Interviewer: The design is an antibody Fv against adenylate kinase from Brucella anthropi.

The target sequence is: MRLILLGPPGAGKGTQAGLLTKKHGIPQLSTGDMLRAAVAQQSEIGKRAKAVMDAGQLVSDEIVNQIVSERIDAPDCANGFILDGYPRTVPQAQALGTMLAGKGLKLDAVIELKVDENALVKRMESRVAETIAKGGQVRSDDNPEAFRKRLVEYREKTSPLSSYYAGTGELRVINGMAPVEEVTAEIERILVPA

The starting design is: VH: EVQLQQSGAELVRAGSSVKMSCKASGYTFTDYVMNWVKQRPGQGLEWIGYIFPKVDFIKYNEKFKGKTTLTVDKSSSTAYMQLRSLTSEDSAVYFCAREGGRGRAGGLAYWGQGTTLTVSS VL: DISMTQGTSSLSARLGDRVTISCRASQDVYNRLNWYQQKPDGTVSLLIYYTKKLASGVPSRFSGSGSGTDYSLTISTLEQEDIATYFCQQFIFVPPTFGGGTKLEIK

Here is the predicted structure of the unmutated complex.
């Protein structure tokens, strides 16, 4: 089972990844965790990544792609994995496709959790209003305007990637606003053989 | 071959309950969603709900919530539908139908033969 | 709920005729439109899913078309075994909903 999960903040992506990893015995792979693990293991690519990061520079696609390639070869990925936060760009998605094909592997699906952005903002506004009504203070990370900005930014950055995977036929869109159990059922439903 | 064998016709009194069955064969029962559909003469087809044994999830049409209960017996590969508080409006043919896979893209690919329910006053 | 309207409740046609059955959704169903055949003995089978994809074992004389709210099922050359009632169904919104059916008869 080899999946990519796409979804903005508040879509429940982390919750779904946790349930799927537990049920199927496969790891969730995030770019940050893979970078940290490669650095800690002092692999050749991890040493290169550390040198770039210590210099205050962004890690290149070449380095990220190599770290992903090495990570999915690990024994805990034998039954598959869930990618989160990679790929982030069409060039990375193309590199992943070539990488998997070279290993005799294939993605089972690219799952996008679609949200109603206005409904998510509305829920945030309602929580803020309740907090204020009870005499509490609103945390800066509970700001509806900042949250809307992050949703818009996510959508704009992810749109080319979603279009790419729609073109390959790998993209599957699910209602991210549904209850957790229903979203899980829809994901499992997509993975049922034809 | 995928086959769905439904239980026989039922004649029941208004106010009572009935439980009908759909026995599946020719595939891995727990891997696929089982749907239920009602057909009354002149009313066409109505979707009742589905049950997904793989994840123990049930979705009902709100119209049938409270009227129906969907269950499965995984060991016998059998789906069940119970209808309660029967009225003449429940007189219909009831079908089980399995999805073709790949979620909503596959349609209802395999149908049982239907169970006729007649509710008498 | 999304209403599905089939243009006629019954059609009569001759063997060999080209037959088209229409279906209209109350809103865009994004090509998630299926067609089912119900034979006179009550047997139901899937004909077409995703607007135009033939289900396994369905003869090539059946085809589907449409987009948005307007969809069609076509039988290019009507045969005796095609006497049935035909239902469209949207399968994108909950609850999935069916058209009222079109009964096809040979005249």
């Amino acid at each position: 089972m080899r999946l990519i999960l796409l979804g903005p903040p508040g879509a429940g992506k982390g919750t779904q990844a946790g349930l799927l990893t537990k049920k199927h015995g496969i790891p969730q792979l995030s770019t940050g965790d893979m970078l940290r693990a490669a650095v800690a293991q002092q692999s050749e690519i991890g040493k290169r990544a550390k040198a770039v990061m210590d210099a205050g520079q962004l890690v290149s696609d070449e380095i990220v792609n190599q770290i992903v390639s090495e990570r999915i070869d690990a024994p805990d990925c034998a039954n598959g994995f869930i990618l989160d936060g990679y790929p982030r760009t069409v060039p990375q998605a193309q590199a992943l496709g070539t990488m998997l094909a070279g290993k005799g592997l294939k993605l089972d699906a690219v799952i996008e959790l679609k949200v109603d952005e206005n409904a998510l903002v509305k829920r945030m506004e309602s929580r803020v209003a309740e907090t204020i009504a009870k005499g509490g203070q609103v945390r800066s990370d509970d700001n509806p305007e900042a949250f809307r900005k992050r949703l818009v930014e996510y959508r704009e950055k992810t749109s080319p990637l979603s279009s790419y995977y729609a073109g390959t036929g790998e993209l599957r869109v699910i209602n991210g606003m549904a209850p957790v159990e229903e979203v899980t059922a829809e994901i499992e439903r997509i993975l049922v053989p034809a | 071959e995928v086959q769905l064998q439904q239980s026989g016709a039922e004649l029941v009194r208004a106010g009572s309950s009935v439980k009908m069955s759909c026995k599946a064969s020719g595939y891995t029962f727990t891997d696929y969603v089982m749907n239920w559909v009602k057909q009354r003469p002149g009313q066409g087809l109505e979707w009742i709900g589905y049950i997904f044994p793989k994840v123990d999830f049930i979705k009902y049409n709100e119209k049938f919530k409270g009227k129906t209960t969907l269950t499965v017996d995984k060991s016998s590969s059998t789906a069940y539908m119970q209808l309660r508080s029967l009225t003449s409006e429940d007189s219909a043919v009831y079908f089980c139908a399995r999805e073709g896979g790949r979620g909503r893209a596959g349609g209802l690919a395999y149908w049982g033969q239907g169970t006729t329910l007649t509710v008498s006053s | 709920d999304i209403s599905m309207t089939q243009g006629t409740s019954s059609l009569s046609a001759r063997l060999g005729d080209r037959v088209t059955i229409s279906c209209r959704a109350s809103q865009d169903v994004y090509n998630r439109l299926n067609w089912y055949q119900q034979k006179p003995d009550g047997t139901v089978s899937l004909l077409i899913y995703y607007t135009k994809k033939l289900a396994s074992g369905v003869p090539s004389r059946f085809s589907g078309s449409g987009s948005g709210t307007d969809y069609s099922l076509t039988i290019s050359t009507l045969e005796q075994e095609d006497i049935a009632t035909y239902f469209c169904q949207q399968f994108i919104f909950v609850p999935p909903t069916f058209g009222g059916g079109t009964k096809l008869e040979i005249k």

How does it sit?

Designer: All structures and binding changes here are computed, not measured in a lab. HC and LC mark the antibody's heavy and light chains, numbered sequentially rather than by an antibody scheme.

The HC loops cover the target's C-terminal helix and tail. In CDR-H2, HC F52, V55 and F57 lie along the helix, while HC K54 and K59 form salt bridges with target E188 and E182. HC V33, E99 and G103 meet target R189, and HC R104 pairs with target E186. HC Y32 and R102 reach the tail, V192 to A194.

Interviewer: What does HC V33→S do in CDR-H1?

Designer: It is predicted to diminish binding. Valine rests against target R189, and with serine the antibody has no reliable placement. The smaller, polar side chain probably supports the arginine's hydrocarbon stem less well.

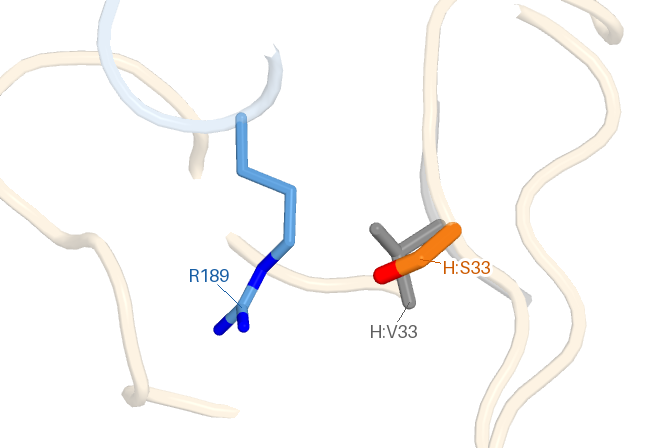
HC V33→S beside target R189, with the old side chain gray, the new one orange and target residues blue. Throughout, dashed lines are the polar contacts of just the one model drawn; the description keeps to bonds found in a majority of the models.

Interviewer: And HC R102→V, in CDR-H3?

Designer: Predicted binding is reduced. The arginine sits near the like charge of target R172, but it also hydrogen-bonds to the backbone of target I190 and touches A194. Valine's side chain cannot make that bond, which may outweigh any relief from repulsion, though its pose is uncertain.

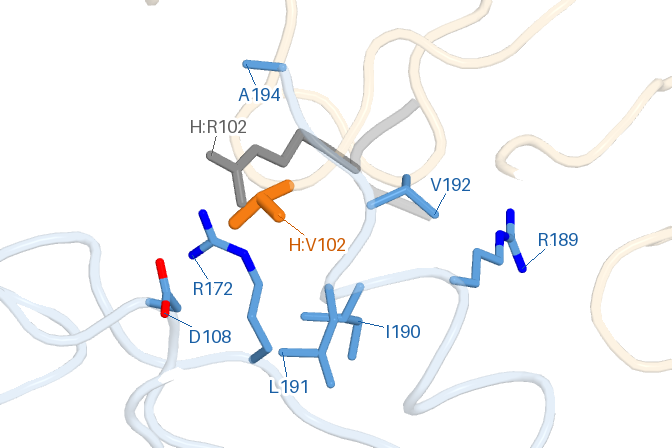
HC R102→V with target residues including R172, I190 and A194.

Interviewer: What about HC E99→D, in the same loop?

Designer: It is strongly favored by the calculation and becomes the running best. Aspartate keeps the salt bridge to target R189 with a side chain one carbon shorter. HC Y50 now also meets R189, and HC R102 gains contact with target P193 and a hydrogen bond to the backbone of target D108. HC K54 loses its packing against target E188 but keeps the salt bridge. The shorter acid may let the neighboring loops settle more closely.

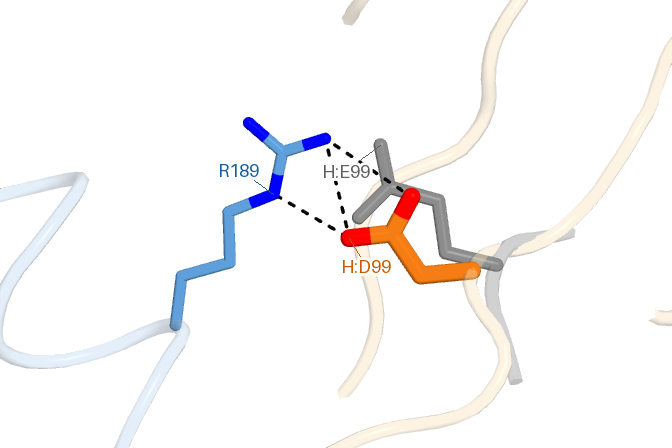
HC E99→D beside target R189.

Interviewer: With HC D99 in place, how does HC Y32→F/K54→N/R104→H fare, across all three HC loops?

Designer: Predicted binding is much weaker, and no dependable pose emerges. Phenylalanine lacks the hydroxyl that tyrosine offers the backbone of target P193. The other replacements give up the full positive charges that pair with target E188 and E186. Losing those on an acidic helix is a plausible cause, but the effects cannot be separated.

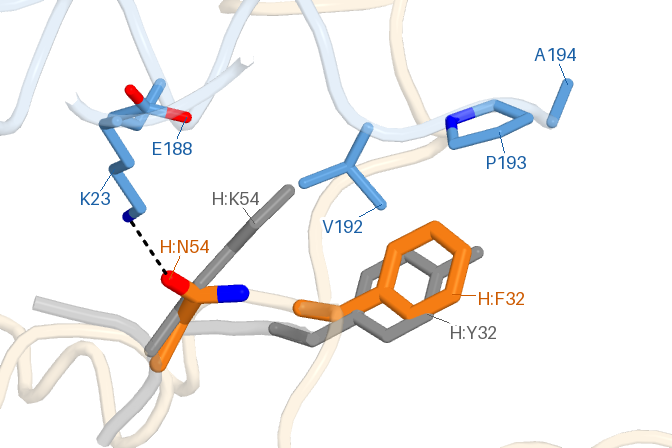
HC Y32→F/K54→N with target K23, E188 and V192 to A194.

Interviewer: What happens with HC F52→K/K59→R/G100→S, in CDR-H2 and CDR-H3?

Designer: The calculation disfavors this candidate. In the running best, HC F52 lies against target A185, E188 and R189, HC K59 pairs with target E182, and HC G100 grazes the tail. The candidate docks differently: HC K52 hydrogen-bonds to the backbone of target K103, HC R59 pairs with target D73, and HC S100 has no consistent partner. A new salt bridge elsewhere need not make up for leaving the original site.

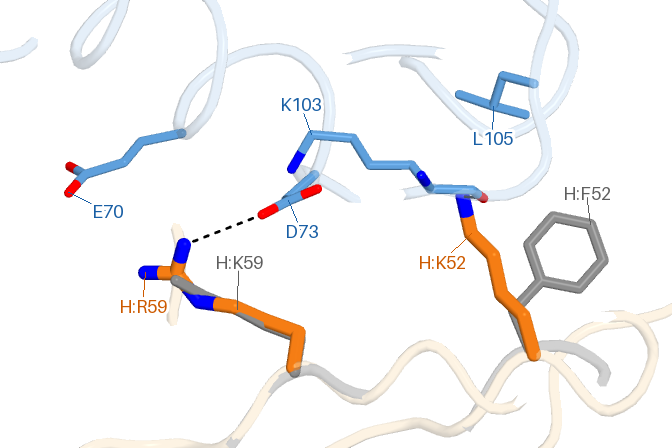
HC F52→K/K59→R near target E70, D73, K103 and L105, with the old binder laid onto the new pose.

Interviewer: And HC F52→M on its own?

Designer: It is predicted to be very harmful. The candidate cannot be placed with confidence, although methionine is still hydrophobic. I infer that the helix surface around target A185, E188 and R189 suits a flat, rigid ring better than a flexible chain.

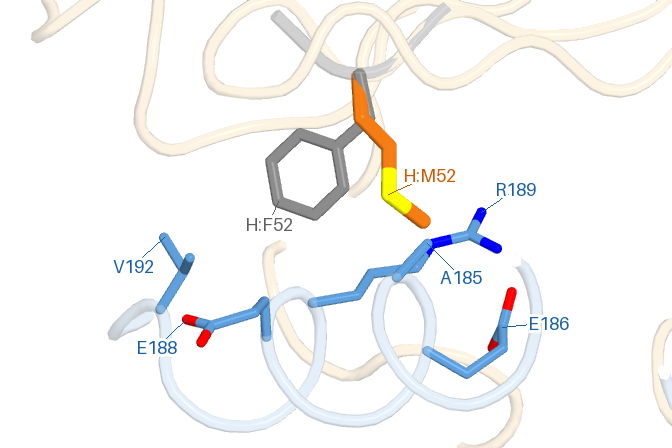
HC F52→M laid onto the earlier pose, near target A185, E188 and R189.

Interviewer: What does HC G101→P do in CDR-H3?

Designer: Predicted binding is sharply reduced. The glycine only brushes target V192, P193 and A194, so lost contacts explain little, and the proline's placement is unresolved. Proline restricts the backbone and may prevent a shape this loop needs.

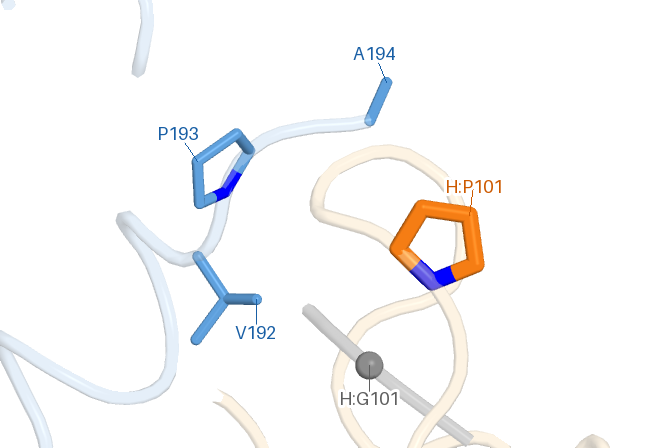
HC G101→P beside target V192, P193 and A194.

Interviewer: How about HC K54→W, in CDR-H2?

Designer: The calculation strongly disfavors it. Lysine pairs with target E188, while its backbone hydrogen-bonds to target K23. Tryptophan removes the charge and adds bulk. Either could matter, and there is no trustworthy pose to distinguish them.

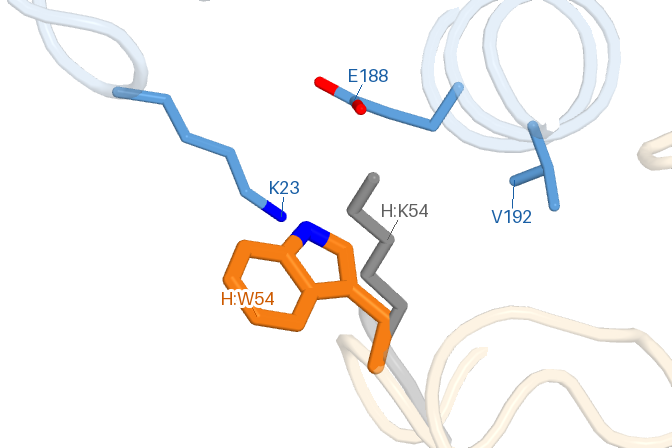
HC K54→W laid onto the earlier pose, near target K23, E188 and V192.

Interviewer: And the combination HC F52→T/G100→F/G103→E?

Designer: It is predicted to diminish binding greatly, with no settled docking. It takes the ring off the helix and replaces two CDR-H3 glycines, one skimming the tail and the other, HC G103, bonded backbone to backbone with target R189. The methionine result makes the lost ring a suspect, but any of the three could contribute.

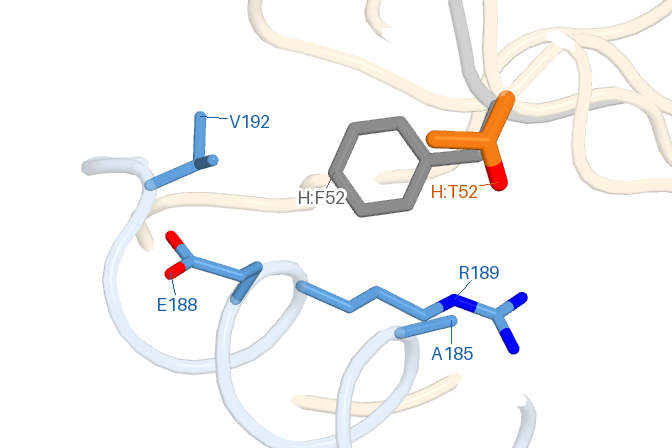
HC F52→T laid onto the earlier pose, near target A185, E188, R189 and V192.

Interviewer: What about HC R102→Y/G103→M, side by side in CDR-H3?

Designer: Predicted binding is far weaker. In the running best, HC R102 hydrogen-bonds to the target backbone at D108, I190 and V192 and rests against P193 and A194, while HC G103 bonds to target R189. Two bulky, uncharged side chains may disrupt that network, though the new arrangement is too uncertain to read.

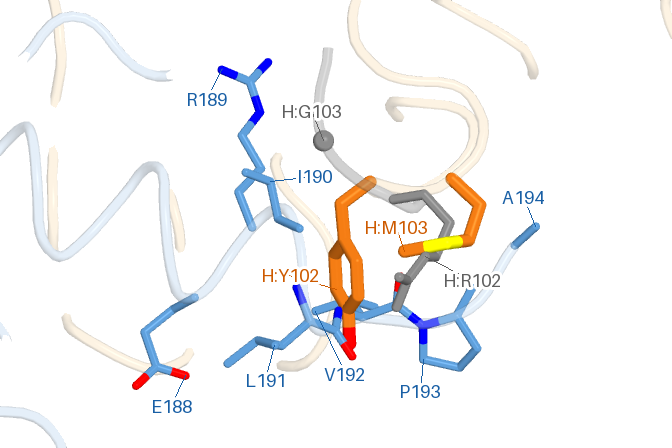
HC R102→Y/G103→M laid onto the earlier pose, along target E188 to A194.

Interviewer: How does HC G103→R/LC I92→T fare, in CDR-H3 and CDR-L3?

Designer: It is predicted to boost binding, and both replacements join the running best. HC R103 trades the glycine's backbone bond with target R189 for a salt bridge to target D108, despite lying against positively charged target K106. LC T92 touches target V173, where isoleucine has no lasting contact.

The pose also shifts. HC D31 and Y32 gain packing against target P193, HC F52 exchanges target A185 for V192, and HC K54 loses its bonds to target K23 and E188. Neither replacement can take the credit alone.

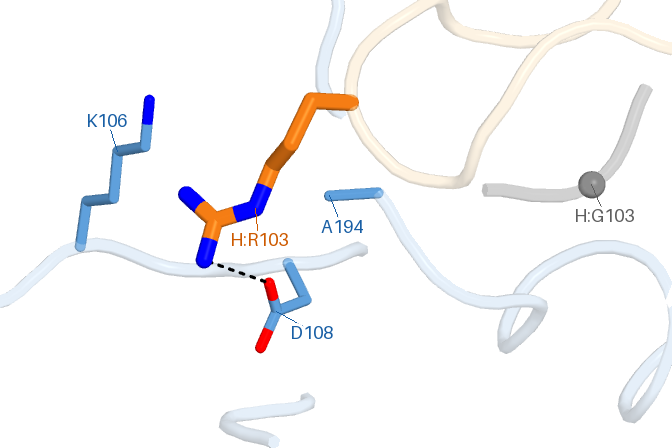
HC G103→R near target K106, D108 and A194, with the old binder laid onto the new pose.

Interviewer: From there, what does HC Y50→F do in CDR-H2?

Designer: It is predicted to be very harmful. The tyrosine now lies against target E186 and R189 and hydrogen-bonds to E186. Phenylalanine keeps the ring, yet gives no reliable pose. Since only the hydroxyl is removed, that hydrogen bond is probably important.

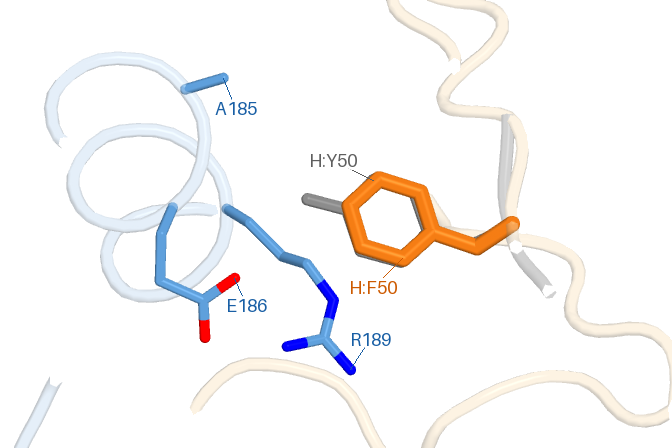
HC Y50→F beside target A185, E186 and R189.

Interviewer: And HC G101→P on this running best?

Designer: Predicted binding is again much reduced. Proline rests against target A194, where glycine only skims the tail, but HC F52 loses contact with target V192. The same outcome in two backgrounds suggests that the loop needs glycine's backbone freedom.

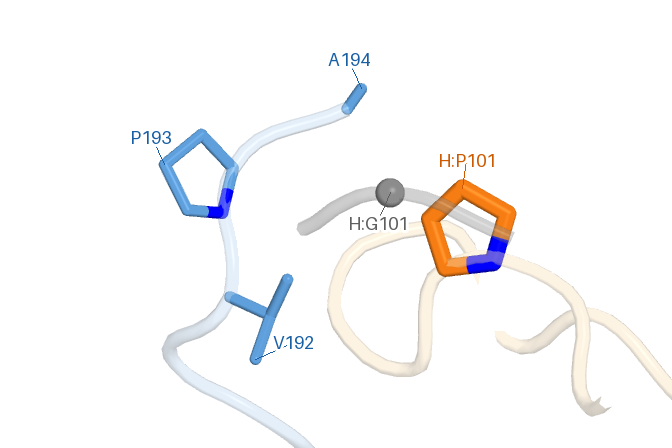
HC G101→P with target V192 to A194.

Interviewer: What about HC A105→L/LC Y30→F/LC K52→D, in CDR-H3, CDR-L1 and CDR-L2?

Designer: This candidate is heavily disfavored by the calculation, and its position is unclear. Beforehand, HC A105 and LC K52 make only glancing contact with target R172 and G167, respectively. LC Y30 does more, hydrogen-bonding to target K114 and lying against L171 and V173. Its lost hydroxyl may matter, but so may the added bulk or reversed charge.

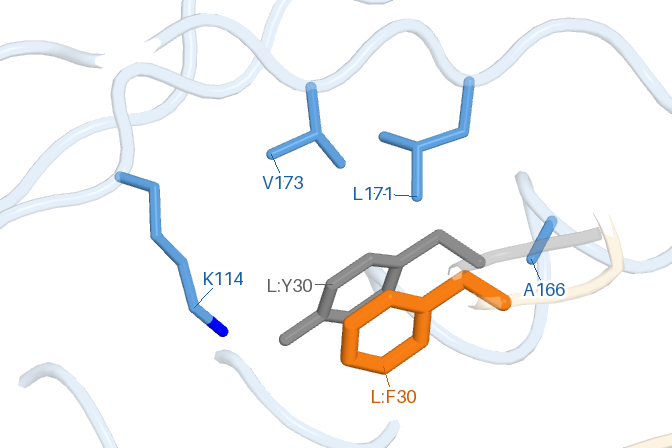
LC Y30→F near target K114, A166, L171 and V173.

Interviewer: How does HC G100→P fare in CDR-H3?

Designer: Predicted binding is far weaker, with no convincing pose. The glycine hardly reaches target V192, so contacts do not explain it. As next door, proline may force an unsuitable loop shape.

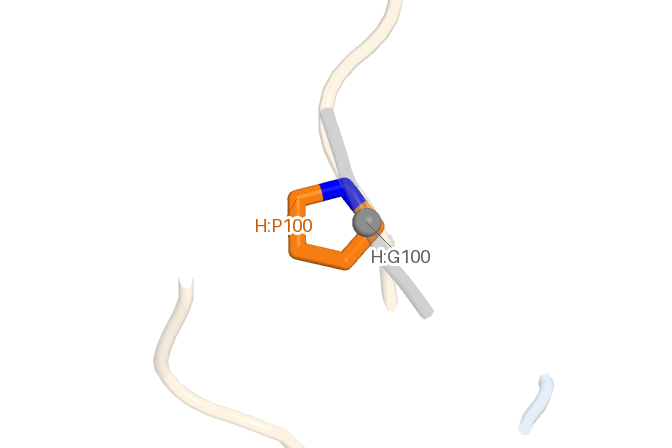
HC G100→P laid onto the earlier pose, with no target residue near enough to draw.

Interviewer: And HC D31→K/HC G106→D/LC P96→F, in CDR-H1, CDR-H3 and CDR-L3?

Designer: Predicted binding is improved, and all three are carried forward. Two positions without steady contacts acquire partners: HC D106 forms a salt bridge with target R172, and LC F96 lies against target R189. HC K31 only grazes target V192, whereas the aspartate rests on P193.

Elsewhere, HC K54 regains its salt bridge to target E188, and HC D99 adds packing against R189. On the other hand, LC R32 comes near R189's like charge, HC R102 loses a hydrogen bond to the backbone of target V192, and LC Y30 leaves target L171. An acid and a ring both suit arginine partners, which may explain the gain, but no replacement is isolated.

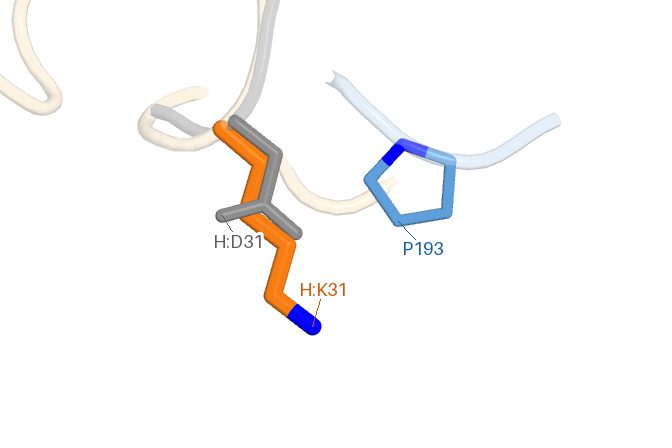
HC D31→K beside target P193.

Interviewer: What does HC Y32→D do in CDR-H1?

Designer: Predicted binding is essentially unchanged, so the running best keeps tyrosine. Its packing against target V192 and hydrogen bond to the P193 backbone give way to a faint touch on V192. HC R102 also loses its contacts with target D108 and L191. Meanwhile, HC A105 meets target R189, and HC R104 meets target R172 despite their like charges. These gains may offset the losses.

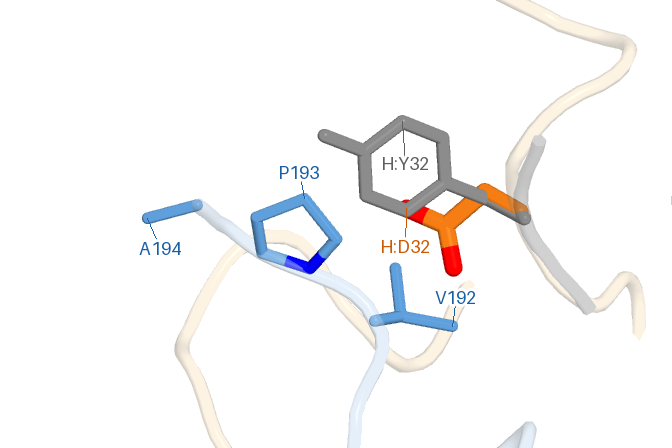
HC Y32→D beside target V192, P193 and A194.

Interviewer: Which design comes out best overall?

Designer: The one carrying HC D31→K/E99→D/G103→R/G106→D and LC I92→T/P96→F. Its predicted binding is much stronger than the starting design's, and its interface is modelled with confidence.

Its sequence is: VH: EVQLQQSGAELVRAGSSVKMSCKASGYTFTKYVMNWVKQRPGQGLEWIGYIFPKVDFIKYNEKFKGKTTLTVDKSSSTAYMQLRSLTSEDSAVYFCARDGGRRRADGLAYWGQGTTLTVSS VL: DISMTQGTSSLSARLGDRVTISCRASQDVYNRLNWYQQKPDGTVSLLIYYTKKLASGVPSRFSGSGSGTDYSLTISTLEQEDIATYFCQQFTFVPFTFGGGTKLEIK

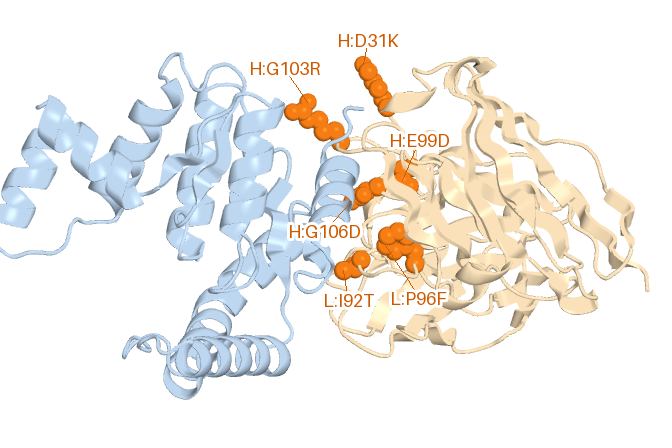
The whole final complex, with the target pale blue, the binder pale orange and side chains that differ from the start as orange spheres.

Interviewer: So what does this target want from a binder?

Designer: The predictions favor surrounding target R189 with a short acid at HC 99, the one replacement that helps in isolation, and with nonpolar or aromatic surfaces from HC V33, Y50 and F52 and LC F91 and F96. Along the acidic helix, they favor the ring at HC 52, the tyrosine hydroxyl at HC 50 for target E186, and lysine at HC 54 near target E188. HC K59 pairs with target E182, though it is never changed alone.

Beyond the helix, the favored design offers HC R102 and R103 to target D108, HC D106 to target R172, and LC Y30, Y50, T92 and F93 to the target strand from L171 to N175. Most of that evidence comes from grouped replacements or contacts alone.

The predictions argue against proline at HC 100 or 101, serine at HC 33, and removing the HC 50 hydroxyl, the HC 52 ring or the HC 102 arginine. HC 32 appears more tolerant, so the priority is to enclose target R189, match the charges around it and leave CDR-H3 free to bend.